User: What chemical problem does this site on a bacterial 8-oxo-dGTP diphosphatase pose for a minibinder?

Model: It sets a highly charged helix, rich in glutamate and arginine, beside a largely nonpolar loop. A binder must cover greasy surface while compensating any charges it takes out of water. All structures and binding effects here are computed, not measured, and may be mistaken.

User: Here are the sequences.

Target: MAVKKRIEVAAAIIRHNGKILITERPDGTHLEGLWEFPGGKKEKGESLDECIKREIREELGVQVNPLKLLVNVTHEYETKIVELYAFLCALAHGIPVPLEGQRMQWVDPEELSLFRFPPPDQQIIEVLYNGT

Starting binder: MAEDLSEEEREERYQRFVRVFAEAFREAVRRLLKNRDPGDRGLKDSFYEEVKSRAGPYLLPGEPFPTREDFIEILILQYFRVKRRELERDFRR

Computed backbone of the complex, before any changes:
């Protein structure tokens, strides 16, 4: 019997000028029309901090400093279990640019509810709302 | 000149910078993938100058443009990220 695949995902809550950065994957990829906090799957042998720095550099071309873990969310899908680790991050240097064709938007935290997010990312929004 | 821009004009110029940079950068990645020597520093330097020429004019005063070193690093990261995806497709059954 195959056990459900478990993946660890690191996500960056990047704050700048009171706004939070979100991205939407390109048309024809996973979860079309869904926005997310930028990040990705942790690779074997890297720390969560390293994963965030790598993913953000690859996706947005900038450096961020992970400051603290905001929330750890476990979400079980039909075929996989996602362990999501969301970190508050400071933008260390540069202007984020969507290097992989994704859409990108800076949003006021109060406007996050206007966007569709996957279930684990929705739980991040709930924590942001309750911890203002 | 740029210091006299309205908030709306600053936002539009920022959005133009982001779009032009992203488009030019993705083109550079495609060109690098076509080249058989991805280690060619001269080629990567020429891509940096091209992206800077196209996107730089839209950068607001005081906003930093990526350094040559930073640009080349992210270019190489994207080259290998794309290359991995191509190899996976080539081995599809």
């Amino acid at each position: 019997m195959a056990v459900k695949k478990r993946i660890e995902v690191a996500a960056a809550i990047i704050r700048h000028n009171g706004k939070i950065l979100i991205t939407e994957r390109p048309d024809g990829t996973h979860l079309e029309g869904l926005w997310e906090f930028p990040g990705g799957k942790k690779e074997k042998g890297e720390s969560l901090d390293e994963c965030i720095k790598r993913e953000i550099r690859e996706e947005l071309g900038v450096q961020v400093n992970p400051l603290k873990l905001l929330v750890n969310v476990t979400h079980e899908y039909e075929t996989k279990i996602v362990e999501l680790y969301a970190f508050l991050c400071a933008l260390a240097h540069g202007i984020p640019v969507p290097l992989e064709g994704q859409r990108m938007q800076w949003v006021d935290p109060e406007e996050l509810s206007l966007f569709r997010f996957p279930p684990p990312d929705q739980q991040i929004i709930e924590v942001l709302y309750n911890g203002t | 000149m740029a210091e006299d821009l309205s908030e709306e004009e600053r936002e539009e110029r920022y959005q133009r910078f982001v779009r032009v940079f992203a488009e030019a950068f993705r083109e550079a990645v495609r060109r690098l993938l076509k080249n058989r020597d991805p280690g060619d520093r001269g080629l990567k330097d020429s891509f940096y100058e091209e992206v800077k020429s196209r996107a730089g004019p839209y950068l607001l005063p005081g906003e930093p443009f990526p350094t040559r070193e930073d640009f080349i690093e992210i270019l190489i990261l994207q080259y290998f990220r794309v290359k991995r995806r191509e190899l996976e497709r080539d081995f599809r059954r």

What do F21L and Q78K do? Binder F21, in helix 1, rests on target V97 and L99. Q78, in helix 3, hydrogen-bonds to target E100 and the E58 backbone.

Model: Predicted affinity falls sharply. L21 keeps only V97, and K78 only the backbone bond. The binder shifts, and helix 1 loses contact with target I95. That displacement may explain the drop, though neither swap is isolated.

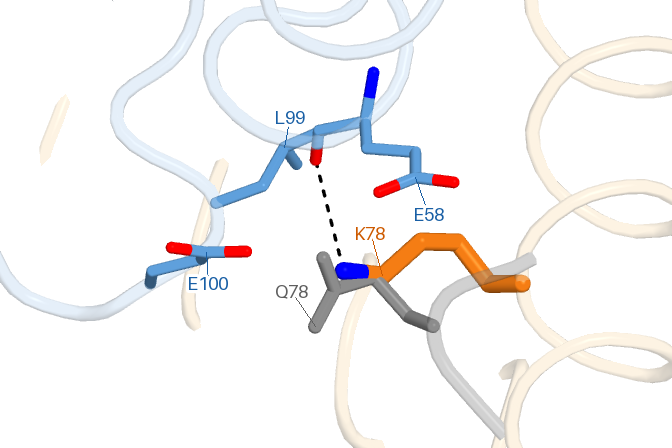
Q78K near target E58, L99 and E100, with the old side chain gray, the new one orange and target residues blue. Throughout, dashed lines are the polar contacts of just the one model drawn; the text counts only contacts that most of the models share.

User: Each design builds on the parent sequence, the best so far, so still the start. What about I74L with R81W? Binder I74 touches target R57 and G61, while R81 forms salt bridges with target E55, E58, E59 and E100.

Model: The pair is predicted to diminish binding greatly. L74 keeps the same neighbors, but W81 merely lies against E100. An uncharged ring cannot compensate clustered carboxylates, which is the likelier cause.

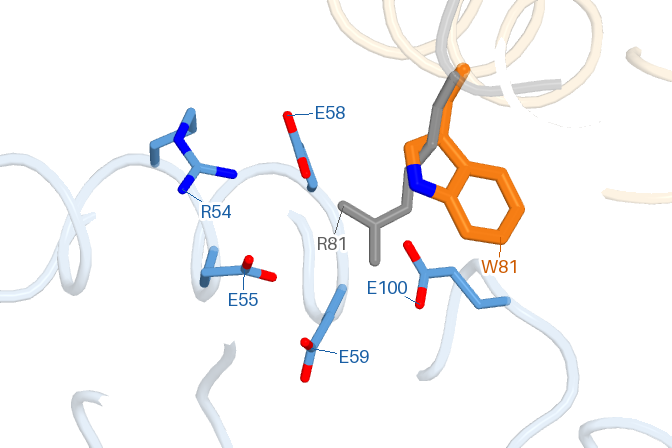
R81W amid target R54, E55, E58, E59 and E100.

User: Suppose Q78K comes with A22V. Binder A22 sits against target P98, and Q78 bonds to target E58 and E100.

Model: This is predicted to be strongly deleterious, and no reliable binding arrangement emerges. Both designs with K78 fare badly, suggesting that nearby acid is not enough to make lysine fit, though each includes another swap.

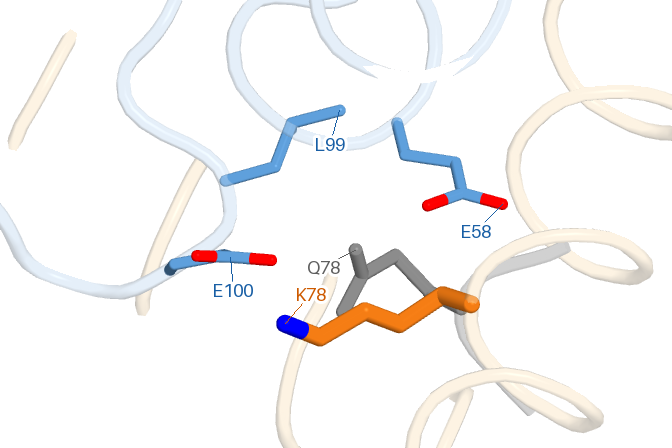
Q78K beside target E58, L99 and E100.

User: And R26M with R81N? Binder R26 touches target G101, and R81 pairs with the glutamate cluster.

Model: Predicted affinity plunges, leaving the binder's placement uncertain. Asparagine is short and neutral, so it probably cannot replace arginine among the glutamates. R26M may contribute too.

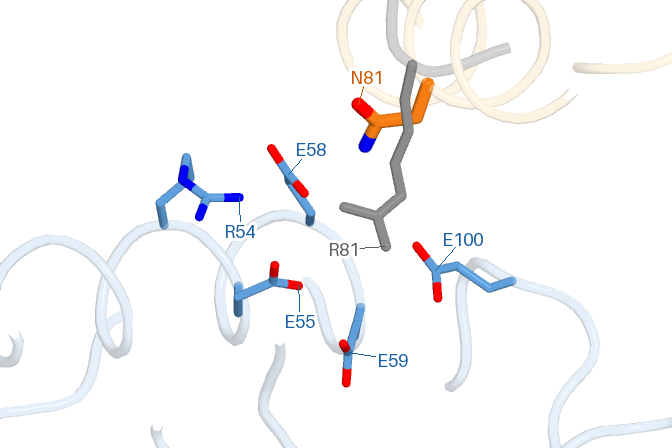
R81N with target R54, E55, E58, E59 and E100.

User: How about E63L and L77I? Binder E63, in a loop, contacts target I95, and L77, in helix 3, contacts target E58.

Model: Together they are predicted to be neutral, and the parent sequence stays. Both keep their partners, suggesting that these contacts tolerate some variation in side chain.

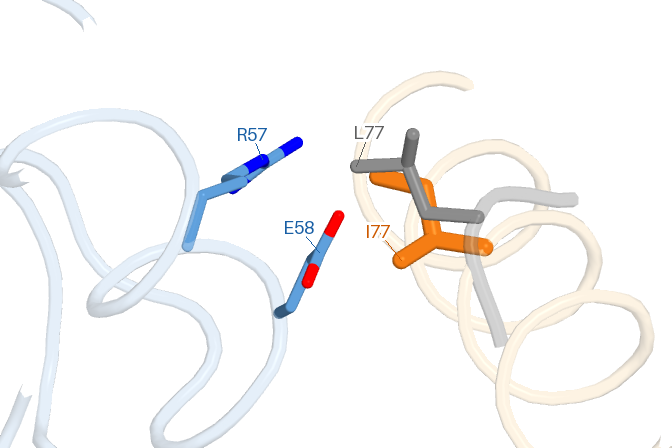
L77I next to target R57 and E58.

User: What happens with P64S and E73P? Binder P64 has no lasting target contact, while E73 forms a salt bridge with target R57.

Model: They are predicted to diminish binding severely. S64 makes no lasting contact either, and P73 only grazes R57. Proline removes the charge and a backbone hydrogen-bond donor, so it may also distort helix 3.

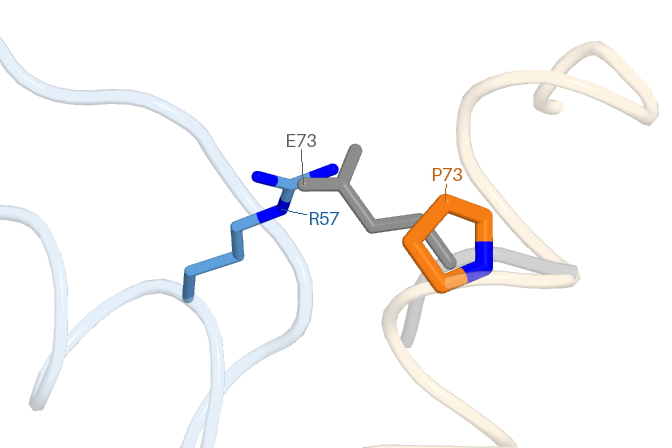
E73P opposite target R57.

User: Take F21Y with I74V. Binder F21 covers target V97 and L99, and I74 meets target R57 and G61.

Model: Predicted affinity rises, and this design becomes the parent sequence. Y21 touches V97 but loses L99 in this model, V74 keeps both neighbors, and binder Y14 loses target I95. These contacts do not explain the gain, and neither swap can be credited alone.

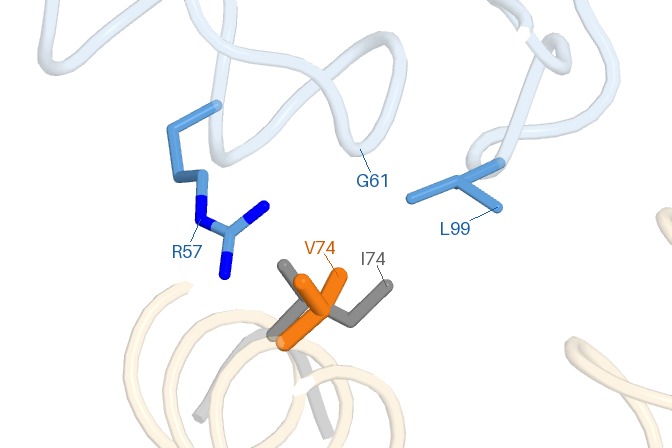
I74V near target R57, G61 and L99.

User: From there, what do R26F and E73R do? Binder R26 now lies against target L99 and G101, and E73 pairs with target R57.

Model: The design is predicted to be highly deleterious, with no dependable bound structure. Reversing the charge at 73 would set arginine against arginine, a plausible cause, although F26 could also fit poorly.

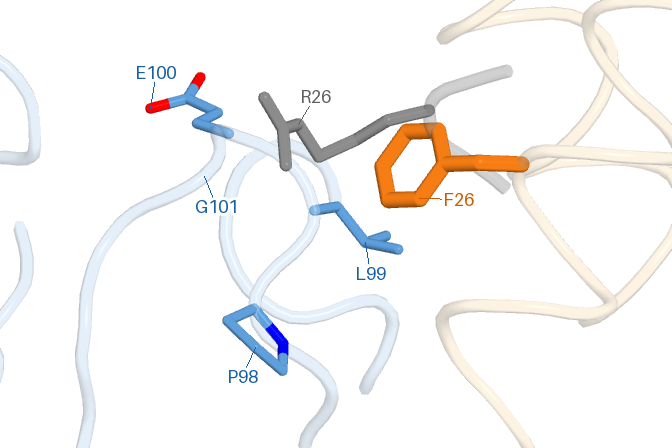
R26F by target P98, L99, E100 and G101.

User: Consider F25Y, R26K, D70W and R81A. Binder F25 touches target L99, R26 touches L99 and G101, D70 pairs with R57, and R81 with the glutamates.

Model: Predicted affinity drops steeply. Y25 keeps L99, K26 loses steady contact, and A81 only touches E58. W70 spreads over target R57, G61, V62 and Q63 and bonds to the G61 backbone, but that apparently cannot offset the lost salt bridges.

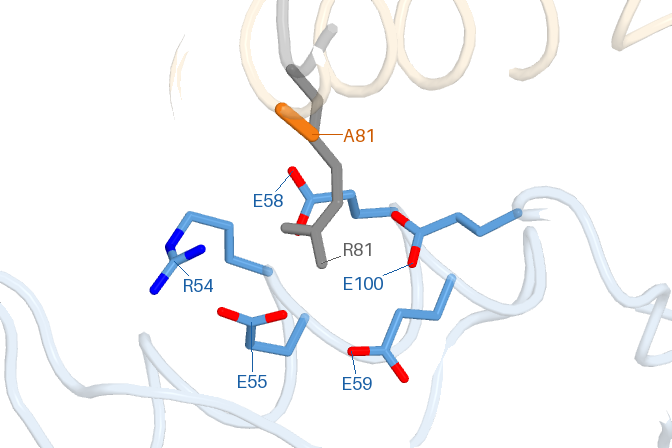
R81A among target R54, E55, E58, E59 and E100.

User: What about F17Y, F25M, D70E and V74A? Binder F17 rests on target I95, F25 on L99, and V74 on R57 and G61, while D70 pairs with R57.

Model: The set is predicted to diminish binding. Y17 adds target V97 and M25 keeps L99, but E70 trades its salt bridge for a hydrogen bond to target H93, and A74 loses G61. Binder A22 and R26 also lose their contacts. A looser hold on R57 and the loop may be responsible.

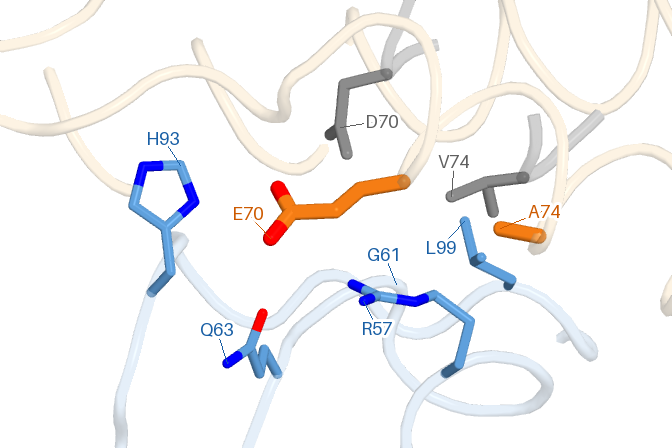
D70E and V74A around target R57, G61, Q63, H93 and L99.

User: And Y21F with L77D? Binder Y21 touches target V97, and L77 lies along target E58.

Model: Predicted affinity falls a long way. F21 keeps V97. D77 gains a salt bridge to target R57, but binder D70 loses its own. A carboxylate near E58 may also be repelled, though undoing F21Y could share the blame.

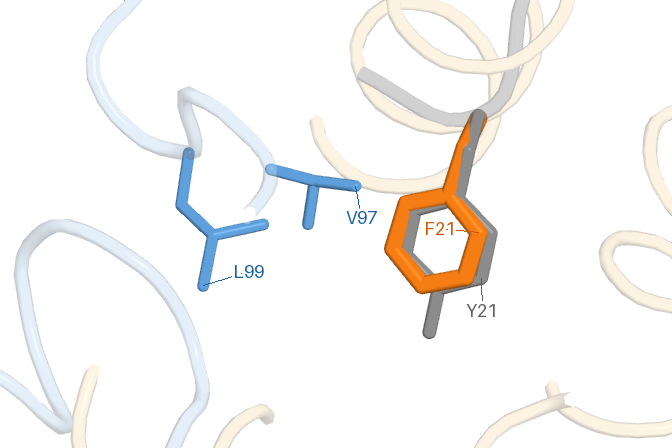
Y21F against target V97 and L99.

User: How do Y14F, L59V, V74L and Q78R fare? Binder Y14 hydrogen-bonds to target W106, L59 brushes I95, V74 meets R57 and G61, and Q78 bonds to E58 and E100.

Model: They are predicted to be very deleterious, and no trustworthy complex forms in the model. F14 lacks the hydroxyl, and R78 again places a long cation beside binder R81. Either could matter, as could the other swaps.

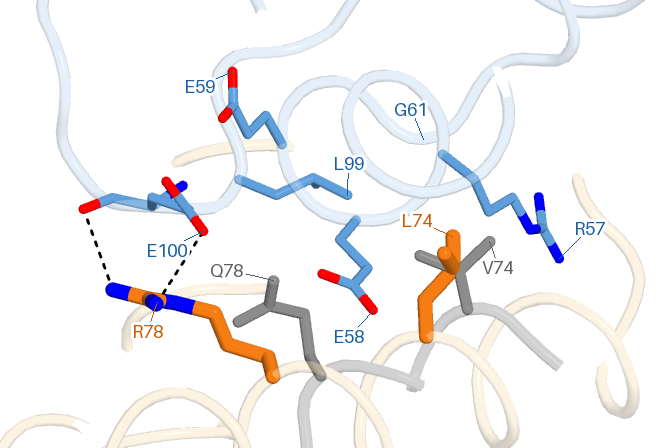
Q78R and V74L near target R57, E58, E59, G61, L99 and E100.

User: What of F17Y, E63Q, L77M and R92Y? Binder F17 and E63 touch target I95, L77 touches E58, and R92, in the tail, has no stable contact.

Model: This combination is predicted to boost binding, and all four swaps enter the parent sequence. Y17 and Q63 keep I95, M77 reaches both R57 and E58, and Y92 skims target I7 and K80. Binder Y14 regains I95 and P64 meets target H93 and G94, while V18 loses V97 and V74 loses G61. Flexible methionine may fit the charged residues' hydrocarbon stems well, but its share is unknown.

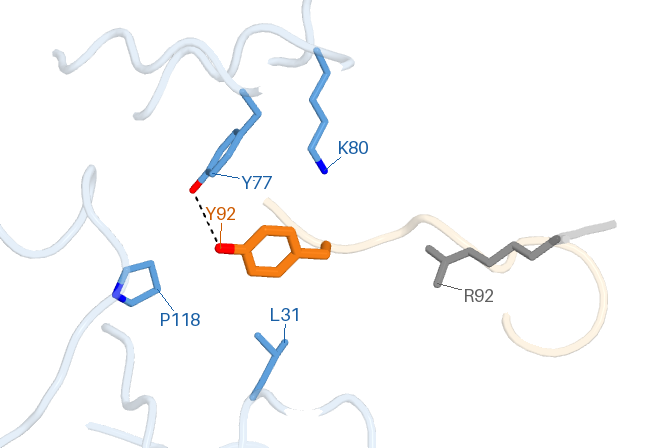
R92Y near target L31, Y77, K80 and P118, with the old binder laid onto the new pose.

User: Now take Q78N and R93W. Binder Q78 bonds to target E58 and E100. R93 pairs with target E36 and D121 and bonds to the F37 backbone.

Model: Predicted affinity holds about level, so neither is kept. N78 retains the E58 backbone bond without E100, and W93 rests on target E36, Y77 and P118. A neutral amide may suffice at 78, and aromatic packing may replace the tail's salt bridges.

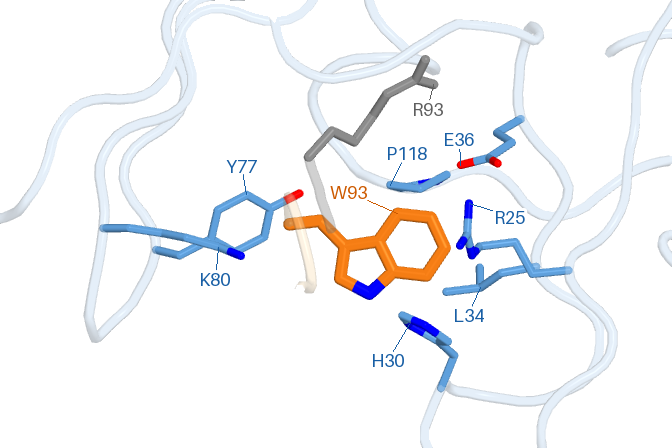
R93W among target R25, E36, Y77, K80 and P118.

User: What follows from Y17R, R26K, Q78V and R81Q? Binder Y17 touches target I95, R26 touches L99 and G101, Q78 bonds to E58 and E100, and R81 pairs with the glutamates.

Model: These are predicted to diminish binding drastically, with no credible placement. They remove the amide at 78 and the charge at 81 while putting a charge beside nonpolar I95, so several causes are plausible.

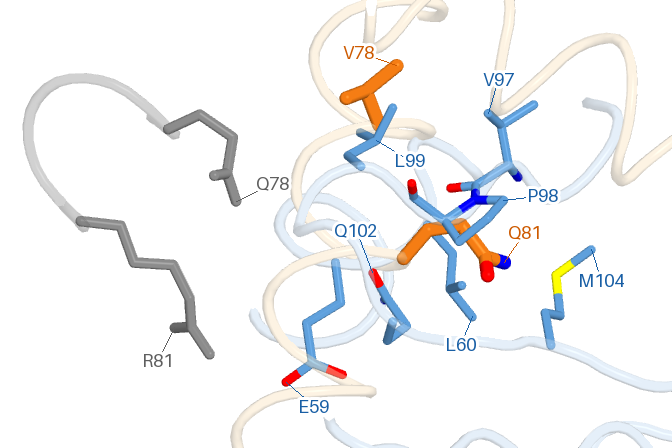
R81Q and Q78V near target E59, V97, P98, L99 and Q102, with the variant laid onto the earlier design's pose.

User: And Y92R with R93W? Binder Y92 grazes target I7 and K80, while R93 engages target E36, F37 and D121.

Model: The effect is predicted to be neutral, leaving the parent sequence unchanged. R92 sits near the like-charged target R25, and W93 hydrogen-bonds to E36 and, through its backbone, K80. The tail seems able to settle in different ways.

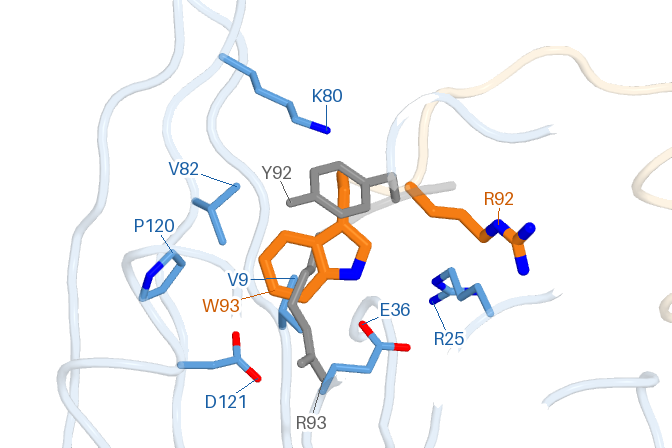
R93W and Y92R near target R25, E36, K80 and D121.

User: What about Q63R and D70Y? Binder Q63 contacts target I95, and D70 pairs with target R57.

Model: Predicted affinity falls. R63 keeps I95, while Y70 lies on target R57, G61 and Q63 and bonds to the V62 backbone. Binder V74 loses R57. Extra surface again seems a poor trade for the salt bridge, though R63 may contribute.

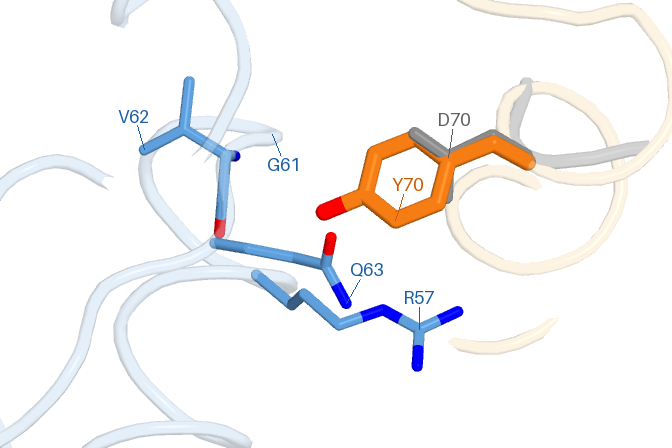
D70Y beside target R57, G61, V62 and Q63.

User: How does M77H with F91E do? Binder M77 spans target R57 and E58, and F91 lightly touches target R25.

Model: It is predicted to be deleterious. H77 hydrogen-bonds to E58 but gives up R57, E91 finds no steady partner, and binder R85 loses a salt bridge to target E100. Position 77 may prefer nonpolar packing to a polar bond.

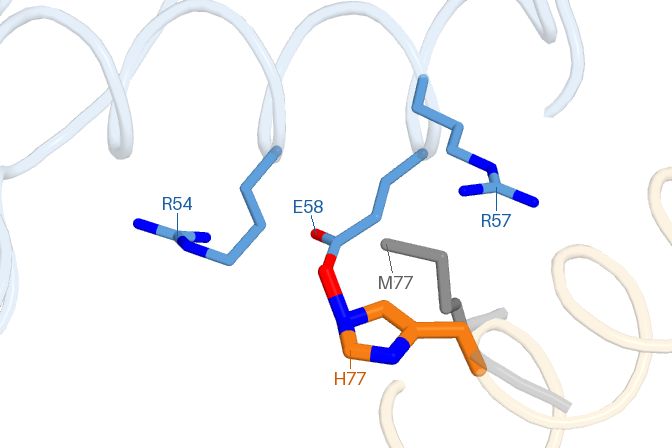
M77H by target R54, R57 and E58.

User: And K83R, F91S, Y92R and R93Y? Binder K83 has no lasting contact, F91 grazes target R25, Y92 grazes I7 and K80, and R93 engages E36, F37 and D121.

Model: Predicted affinity barely moves. R83 stays unengaged and S91 brushes K80. R92 takes over the bonds to E36, F37 and D121, while Y93 rests on target Y77, V82, P118 and P120 and bonds to K80 and D121. The relocated arginine may preserve the balance, but the added contacts bring no evident gain.

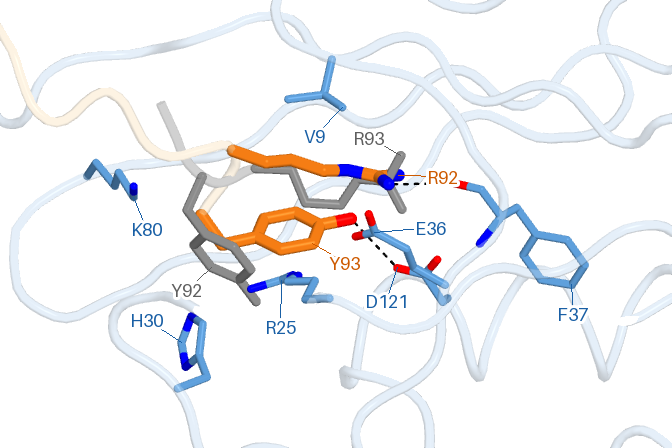
R93Y and Y92R around target V9, E36, F37, K80 and D121.

User: Which design is best overall, and what does this target want?

Model: The best carries F17Y, F21Y, E63Q, I74V, L77M and R92Y. Its predicted affinity is far above the start's, and its interface is modelled with confidence.

Final binder: MAEDLSEEEREERYQRYVRVYAEAFREAVRRLLKNRDPGDRGLKDSFYEEVKSRAGPYLLPGQPFPTREDFIEVLIMQYFRVKRRELERDFYR

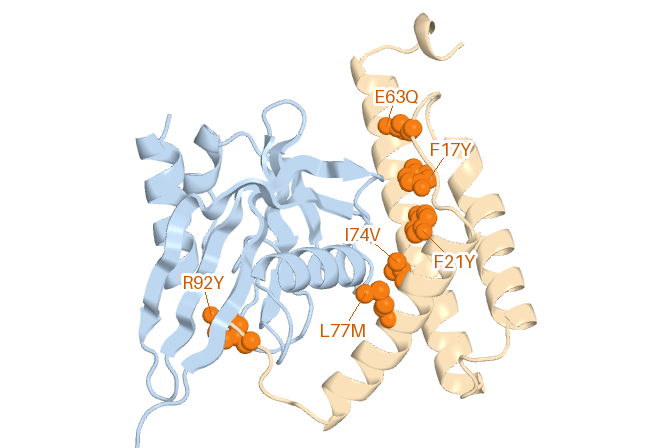
The whole final complex, with the target pale blue, the binder pale orange and side chains that differ from the start as orange spheres.

The predictions favor matched charges along binder helix 3: R81 among target E55, E58, E59 and E100, and D70 and E73 facing target R57. Between them, they favor compact valine at 74, a nonpolar chain such as methionine at 77, and a neutral amide at 78 that bonds to the E58 backbone.

On helix 1, they favor aromatic residues at 14, 17, 21 and 25 over target I95, V97 and L99, with Y14 bonding to W106, small A22 against P98, and R26 along L99 and G101. Tail positions 92 and 93 appear more permissive.

Because swaps come in groups, individual preferences remain inferences. The predictions argue against removing R81's charge, a cation at 78, proline or arginine at 73, aspartate or histidine at 77, and a bulky ring in place of D70.